# Fitting a nanobody to a YtpR family protein

An arginine stands on a helix, right beside a glutamate, in a site otherwise made of loops and strands. It belongs to our target, a YtpR family tRNA-binding protein from an unclassified Spiroplasma.

The target sequence: MGCSLLFGVQSFPFNINQQPQFIVGKILERKKHPNSDKLNICQVDIGLSTEQIICGADNCDIGQLVVVARVGAIMPSCLKIVPSELRGIISNGMLCSERELGLPITIIGKKIMLLSKQQYHLGNSFWKEYYNGQN

Our starting nanobody, 121 residues long: QVQLQESGGGLEQPGGSLRLSCATSGVLNAFNAVGWYRQAPGKQRELVATFINGIIPKYADFVEGRFTISRDNAKNTVYLQMNGLRPEDTAVYYCHAKSELLTGRGKRDYWGQGTQVTVSS

Predicted starting complex, target first:
């Protein structure tokens, strides 16, 4: 799949079964990054496992349901998510904002998208639940 | 890899009009900036018009209200309507997109191959 298949006519995400790397996660722990005032180290439950993910948003609070782009995800900007090291700490995924997901922007600032516990379920595909909620 | 494909350039007379198009393989709302730069022979590439944070248009001073940037999100396409063309608008026009994650990682600048605009009497 990849963004080159979207060239010409079709918008992302065209086929939600091709986007399984976007998972509903829950923030279990958060602490400030020792080497950056702007970053937090989060431990994020994605259902069958927990991932350490560095987050640059100011709303990454414990207990929140969030959108996790797992390693291997292709973002709507066509960026591939890989394991990364940010100021000496490993990040194995990304917590996504509305803009990064290509969605209409409803929140101004450095904010990740927060998910309703009534509509979204830990460990499930975000895109499947998002589009089900649109019907 | 983001792909940007420009079209719509050509030869025009002073005072004429052209409409440039840039089709992108990424979702327009996902870019921190998307728009147009130009480069005339012997000059540095310069901003013409861009959408900042995907929604706010910004224009270079030399545009002086003659160009309008617009977008069609369903087609992931950005346009530059160029009116009141002048000989000094002669340049290669490049589509540009910028992405950056909230952490500051993944900074990427993407450029199309360019489309020639020539304005001569």
């Amino acid at each position: 799949m990849g963004c080159s298949l979207l060239f010409g006519v079709q918008s992302f995400p065209f086929n939600i079964n091709q986007q399984p790397q976007f998972i509903v996660g829950k923030i279990l722990e958060r602490k400030k990054h020792p080497n950056s005032d702007k970053l937090n180290i989060c431990q994020v439950d994605i259902g069958l496992s927990t991932e350490q993910i560095i987050c640059g948003a100011d709303n990454c609070d414990i207990g929140q349901l969030v959108v996790v782009a797992r390693v291997g995800a292709i973002m709507p900007s066509c960026l591939k998510i890989v394991p990364s090291e940010l100021r000496g700490i490993i990040s194995n995924g990304m917590l996504c904002s509305e803009r990064e997901l290509g969605l209409p922007i409803t929140i101004i600032g450095k904010k990740i998208m927060l998910l309703s516990k009534q509509q979204y379920h830990l460990g499930n595909s975000f895109w499947k639940e998002y589009y089900n909620g649109q019907n | 890899q983001v792909q940007l494909q420009e079209s719509g350039g050509g030869l025009e007379q002073p005072g004429g009009s052209l409409r440039l198009s840039c089709a992108t393989s990424g979702v327009l709302n996902a870019f921190n900036a998307v728009g147009w730069y130009r480069q005339a022979p012997g000059k540095q590439r310069e901003l013409v018009a861009t959408f900042i944070n995907g929604i706010i248009p910004k224009y270079a001073d030399f545009v002086e209200g003659r160009f309008t940037i617009s977008r069609d999100n369903a087609k992931n396409t950005v346009y530059l309507q160029m009116n009141g063309l002048r000989p000094e608008d002669t340049a290669v026009y490049y589509c540009h997109a910028k992405s950056e994650l909230l952490t500051g990682r993944g900074k990427r600048d993407y450029w199309g191959q360019g489309t020639q605009v020539t304005v001569s009497s």

Every structure and outcome here reflects a computed view of the interface, with nothing measured at the bench. Numbering is sequential along each chain, without an antibody scheme.

At the start, our arginine, target R99, hydrogen bonds to the nanobody's N32. The first binding loop, CDR1, lies against target P76 and S77, while the third, CDR3, reaches target L79, L86 and M94. Each design makes two substitutions in the current lead, so neither is judged alone.

## CDR1 and CDR3 across the site

We begin with A to Y at position 30 and Y to E at position 110, which underperforms badly in silico. In CDR1, A30 rests against target P76 and S77, while Y110 in CDR3 only grazes that serine. Tyrosine may be too big for position 30, but the variant has no reliable placement to inspect.

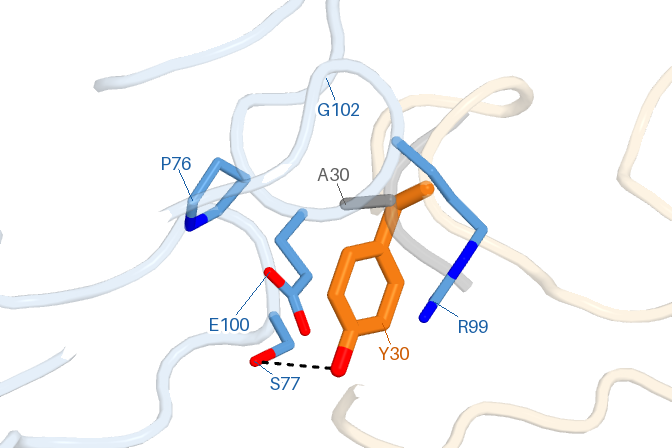
A to Y at position 30, with the old side chain gray, the new one orange, and target residues including P76 and S77 blue. These views use one predicted model apiece and draw its polar contacts as dashes; the text counts only contacts that most of the models share.

With F to P at position 31 and R to I at position 105, we expect a much weaker binder. F31 lies against target S77, and R105 hydrogen bonds to target S84 while leaning on target L86. Isoleucine cannot make that bond and proline restricts the backbone, though the model offers no trustworthy pose to confirm either explanation.

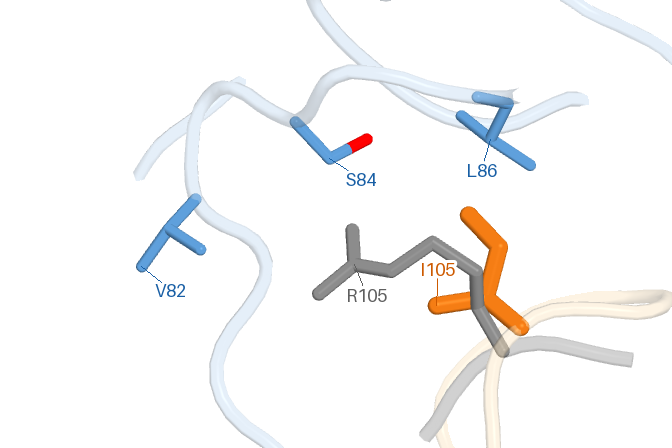
R to I at position 105, laid onto the earlier pose near target V82, S84 and L86.

Next, N to Y at position 32 with L to W at position 102 underperforms in silico. Position 32 trades its hydrogen bond to target R99 for packing. Tryptophan keeps leucine's contact with target K110, but its backbone bonds to target G56 instead of target E100. The lost hydrogen bonds may be the cost.

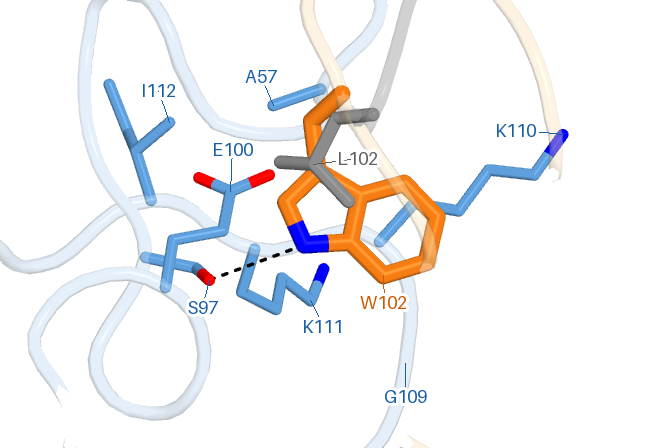
L to W at position 102, among target S97, E100, G109 and K110.

Take S to L at position 99 and L to I at position 102: this design is expected to be a stronger binder. Serine only brushed target S77, whereas leucine packs against both it and target L79, plausibly covering more hydrophobic surface. I102 keeps the backbone bond to target E100, adds one to target G56 and reaches target I112. R105 gains bonds to the target backbone at V82 and G93, although N32 loses its bond. This becomes the current lead.

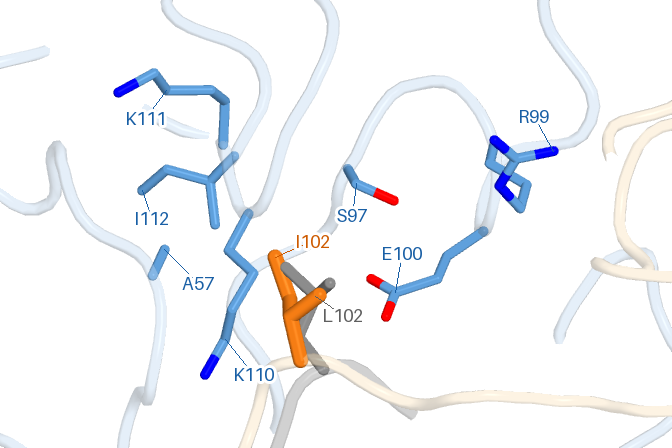
L to I at position 102, beside target E100, K110 and I112.

## Around the target's arginine

N to D at position 53 with L to V at position 101 gives a weaker predicted binder. In CDR2, aspartate turns a hydrogen bond with target R99 into a salt bridge. In CDR3, however, the shorter valine touches target M94 in place of target L79 and E100, and that loss of reach may outweigh the charge pairing.

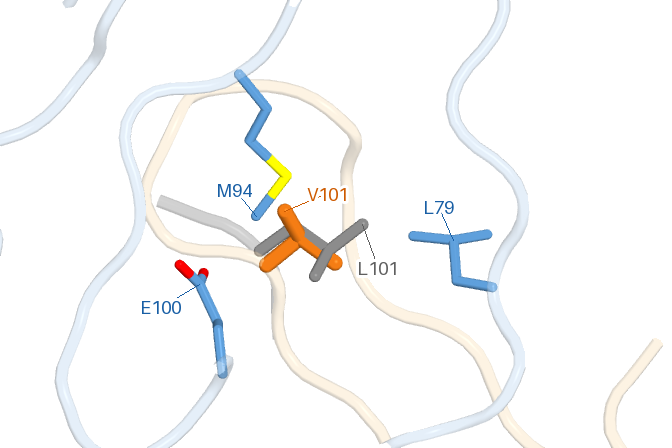
L to V at position 101, with target L79, M94 and E100.

Now N to S at position 29 and N to K at position 32 together outperform in silico. Both asparagines were making only glancing contact. Serine hydrogen bonds to the backbone of target G102, a plausible gain. Lysine puts a positive charge near target R99, so its contacts suggest no benefit. We carry both forward in the current lead.

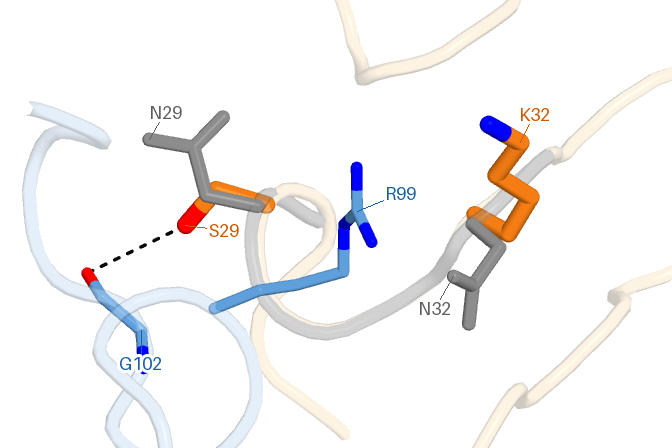
N to S at position 29 and N to K at position 32, near target R99 and G102.

## The CDR3 loop and the CDR1 edge

T to S at position 103 plus R to Q at position 108 performs about the same in silico, leaving the current lead in place. Serine meets target M94 as threonine did, and glutamine, like arginine, hardly reaches target L79. Threonine's methyl group appears dispensable here.

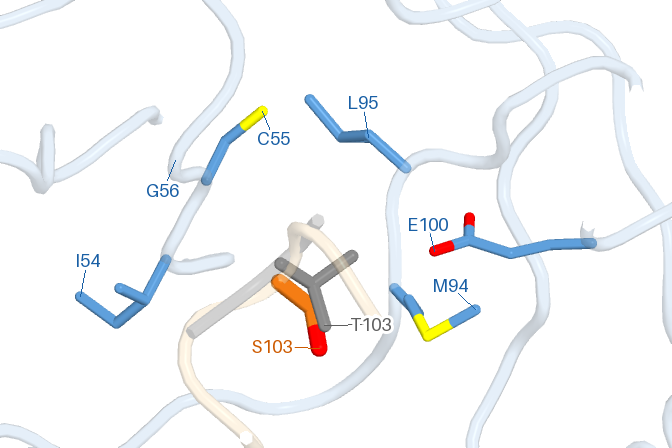
T to S at position 103, near target G56, M94 and E100.

Try A to W at position 30 with L to N at position 101, and the prediction is a far weaker binder. A large ring replaces the methyl against target P76 and S77, and a polar amide replaces the leucine against target L79 and E100. Either could spoil the fit, and no dependable pose emerges.

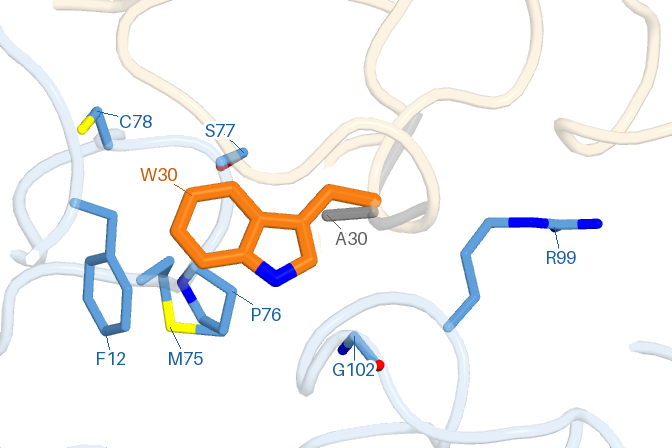
A to W at position 30, laid onto the earlier pose by target P76 and S77.

G to N at position 26 with R to P at position 105 falls far behind in silico. G26 skims target residues 76 to 78, where room may be limited. Proline cannot reproduce arginine's bonds to target V82, S84 and G93. These remain guesses, since the variant's placement is uncertain.

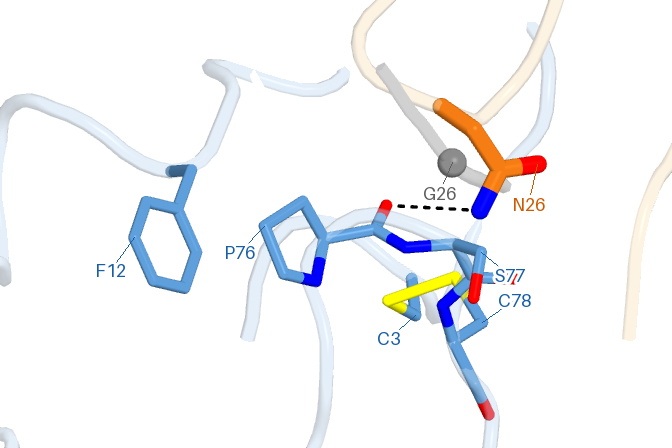
G to N at position 26, alongside target P76, S77 and C78.

For I to G at position 102 and T to A at position 103, the computed result is roughly a tie. Glycine gives up target I112 and G56 but keeps the backbone bond to target E100. Alanine leaves target M94 for target A57, K110 and K111, bonding to the first through its backbone. Gains may offset losses, and the current lead stays.

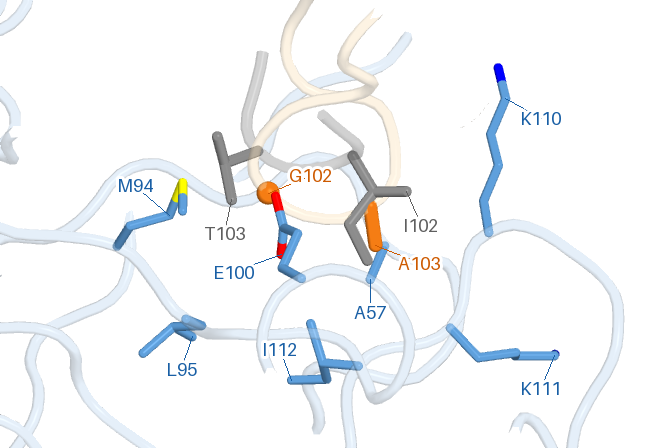
I to G at position 102 and T to A at position 103, near target A57, E100 and K110.

I to W at position 102 with R to F at position 105 outperforms in silico. The pose shifts, and position 102 moves from target I112 and G56 to target S84, L86 and M94, retaining its backbone bond to target E100. Phenylalanine exchanges arginine's hydrogen bonds for packing against target L39 and R87. Broad rings can cover such leucine and methionine surfaces, but tryptophan appeared in a losing design earlier, so its value probably depends on its neighbours. This is now the current lead.

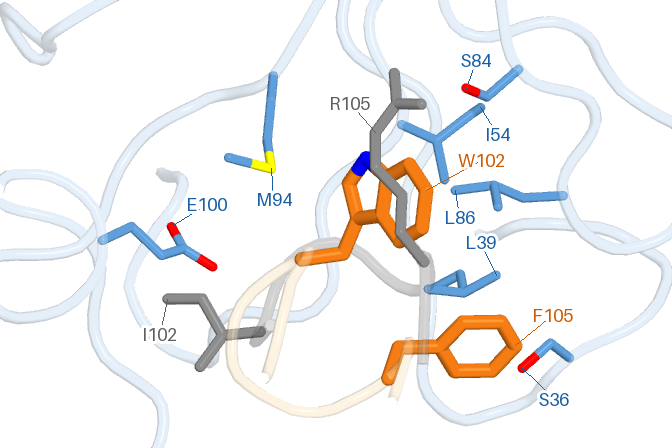
I to W at position 102 and R to F at position 105, with target L39, S84, L86 and M94.

## Between target S77 and the helix

A to V at position 30 and L to Y at position 101 yield a much weaker predicted binder. Valine still meets target P76 and S77. Tyrosine keeps target L79 and M94, reaches target E100 and hydrogen bonds to target S77. Yet the pose moves, breaking S29's bond and a salt bridge from the nanobody's own E100 to target R99. Extra bulk may be displacing the loops.

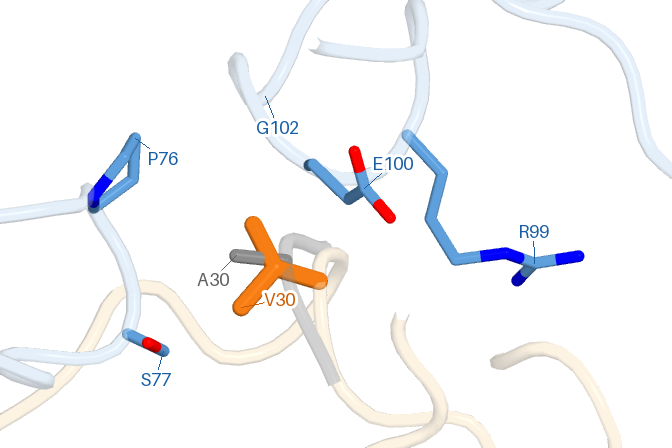
A to V at position 30, near target P76, S77 and R99.

Consider F to T at position 31 with E to D at position 100, which underperforms by a wide margin in silico. Threonine loses the ring's contact with target S77. Aspartate keeps glutamate's charge but loses the salt bridge to target R99, perhaps because it is one carbon shorter. In the shifted pose, the nanobody's L99 also leaves target L79.

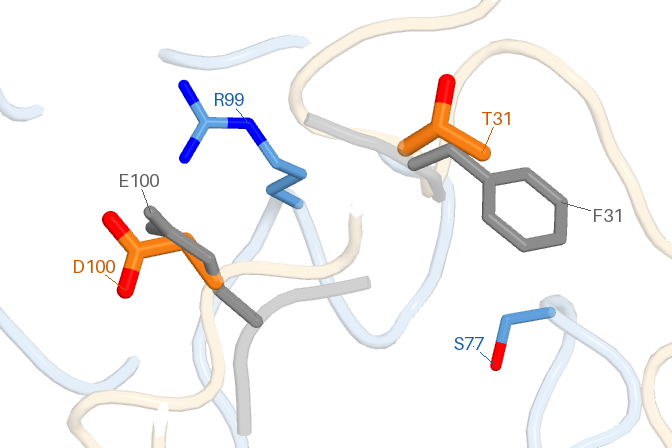
F to T at position 31 and E to D at position 100, with target S77 and R99.

Pairing G to V at position 26 with L to Y at position 101 is expected to weaken binding greatly. Valine presses on target S77, which glycine only skimmed, and tyrosine again adds a bond to it. The nanobody shifts, and framework residues Q1, V2 and S25 lose their contacts with target C78 and L79. Crowding is a plausible cause.

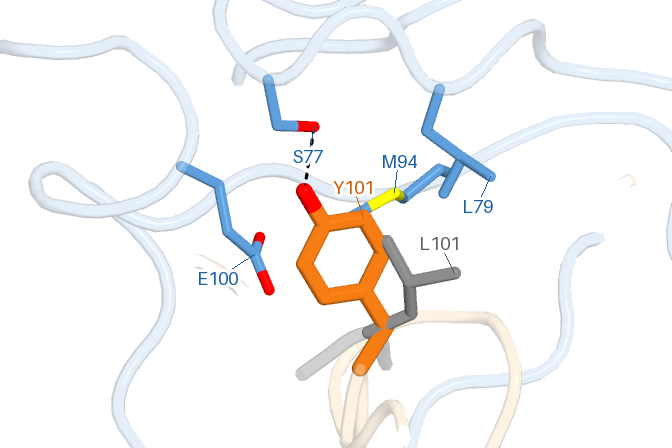
L to Y at position 101, among target S77, L79, M94 and E100.

F to A at position 31 with N to M at position 53 underperforms heavily in silico. Alanine no longer reaches target S77, and methionine drops the hydrogen bond to target R99 without finding a stable partner. The salt bridge to that arginine goes too, suggesting that these contacts support one another.

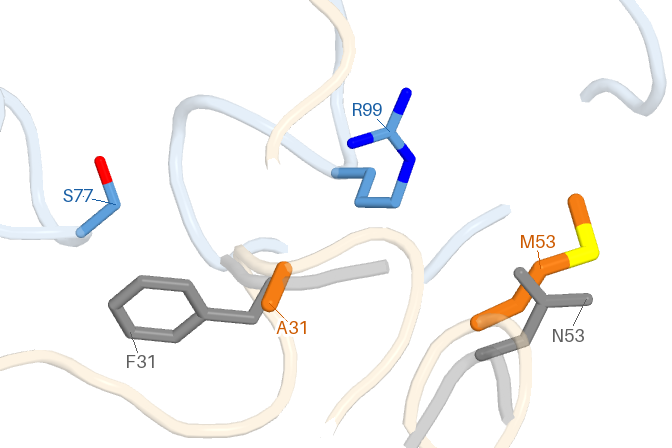
F to A at position 31 and N to M at position 53, with target S77 and R99.

## The surface around target L86 and M94

With S to L at position 29 and F to R at position 105, we get a far weaker predicted binder. Leucine lacks the hydroxyl that bonded to target G102. Arginine recovers its bond to target S84 but gives up target L39 and R87, and as the pose shifts, W102 leaves target S84 and L86. The two aromatic residues may therefore work together.

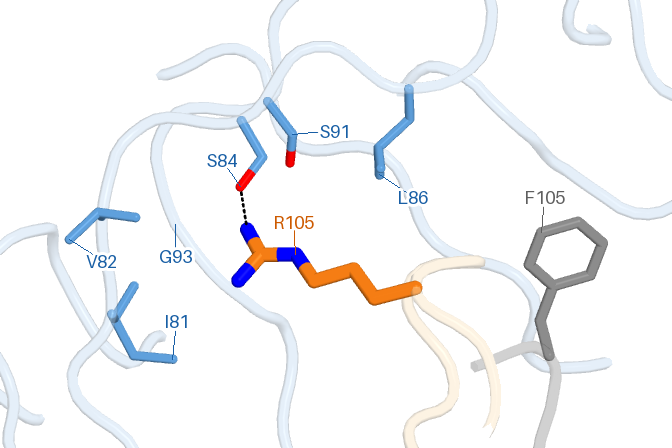
F to R at position 105 near target S84 and L86, with the old binder laid onto the new pose.

I to L at position 52 plus L to F at position 101 trails the current lead badly in silico. Neither side chain at 52, in CDR2, has a lasting target contact. Phenylalanine keeps leucine's partners and adds target E100, but the pose changes and W102 loses target S84, L86 and M94. The larger ring may dislodge its neighbour.

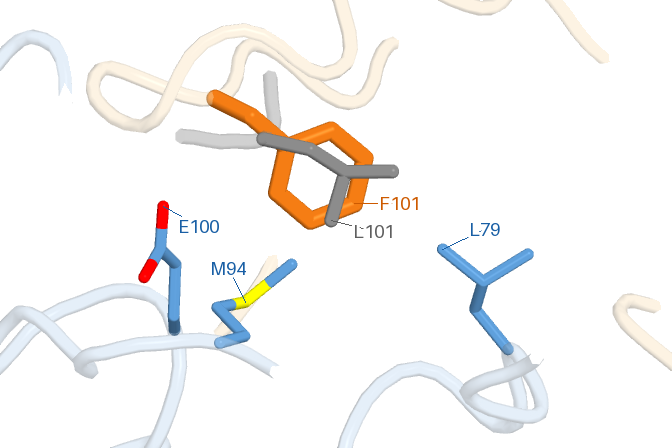
L to F at position 101, beside target L79, M94 and E100.

## The whole interface

The best design overall carries S29, K32, L99, W102 and F105, and is expected to be a much stronger binder than the start.

Its sequence: QVQLQESGGGLEQPGGSLRLSCATSGVLSAFKAVGWYRQAPGKQRELVATFINGIIPKYADFVEGRFTISRDNAKNTVYLQMNGLRPEDTAVYYCHAKLELWTGFGKRDYWGQGTQVTVSS

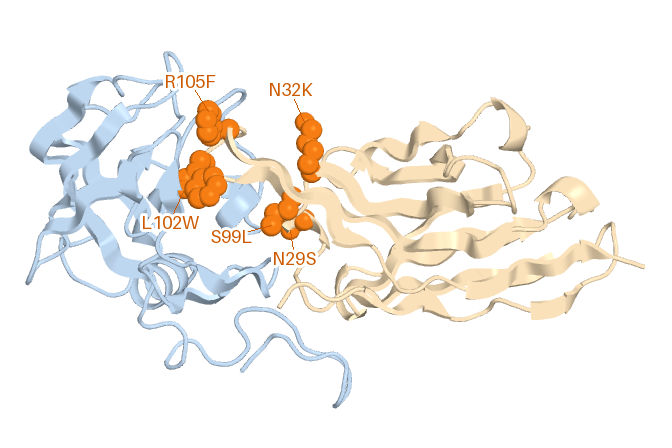
The final complex, with the target pale blue, the binder pale orange and side chains that differ from the start as orange spheres.

So what does this target want? Bearing in mind that substitutions came in pairs, the predictions favor a largely hydrophobic CDR3: leucines at 99 and 101 over target L79, tryptophan at 102 against target L86 and M94, and phenylalanine at 105 against target L39 and R87. Along target P76 and S77, they favor small residues at 26 and 30 and a phenylalanine at 31.

Around that packing, they favor well-placed polar groups: serine at 29 for the backbone of target G102, asparagine at 53 and glutamate at 100 for target R99, and CDR3 backbone bonds to target E100.

They argue against enlarging position 30, shrinking position 31 or replacing the leucine at 101, since every design that does so underperforms in silico, even when it adds contacts of its own.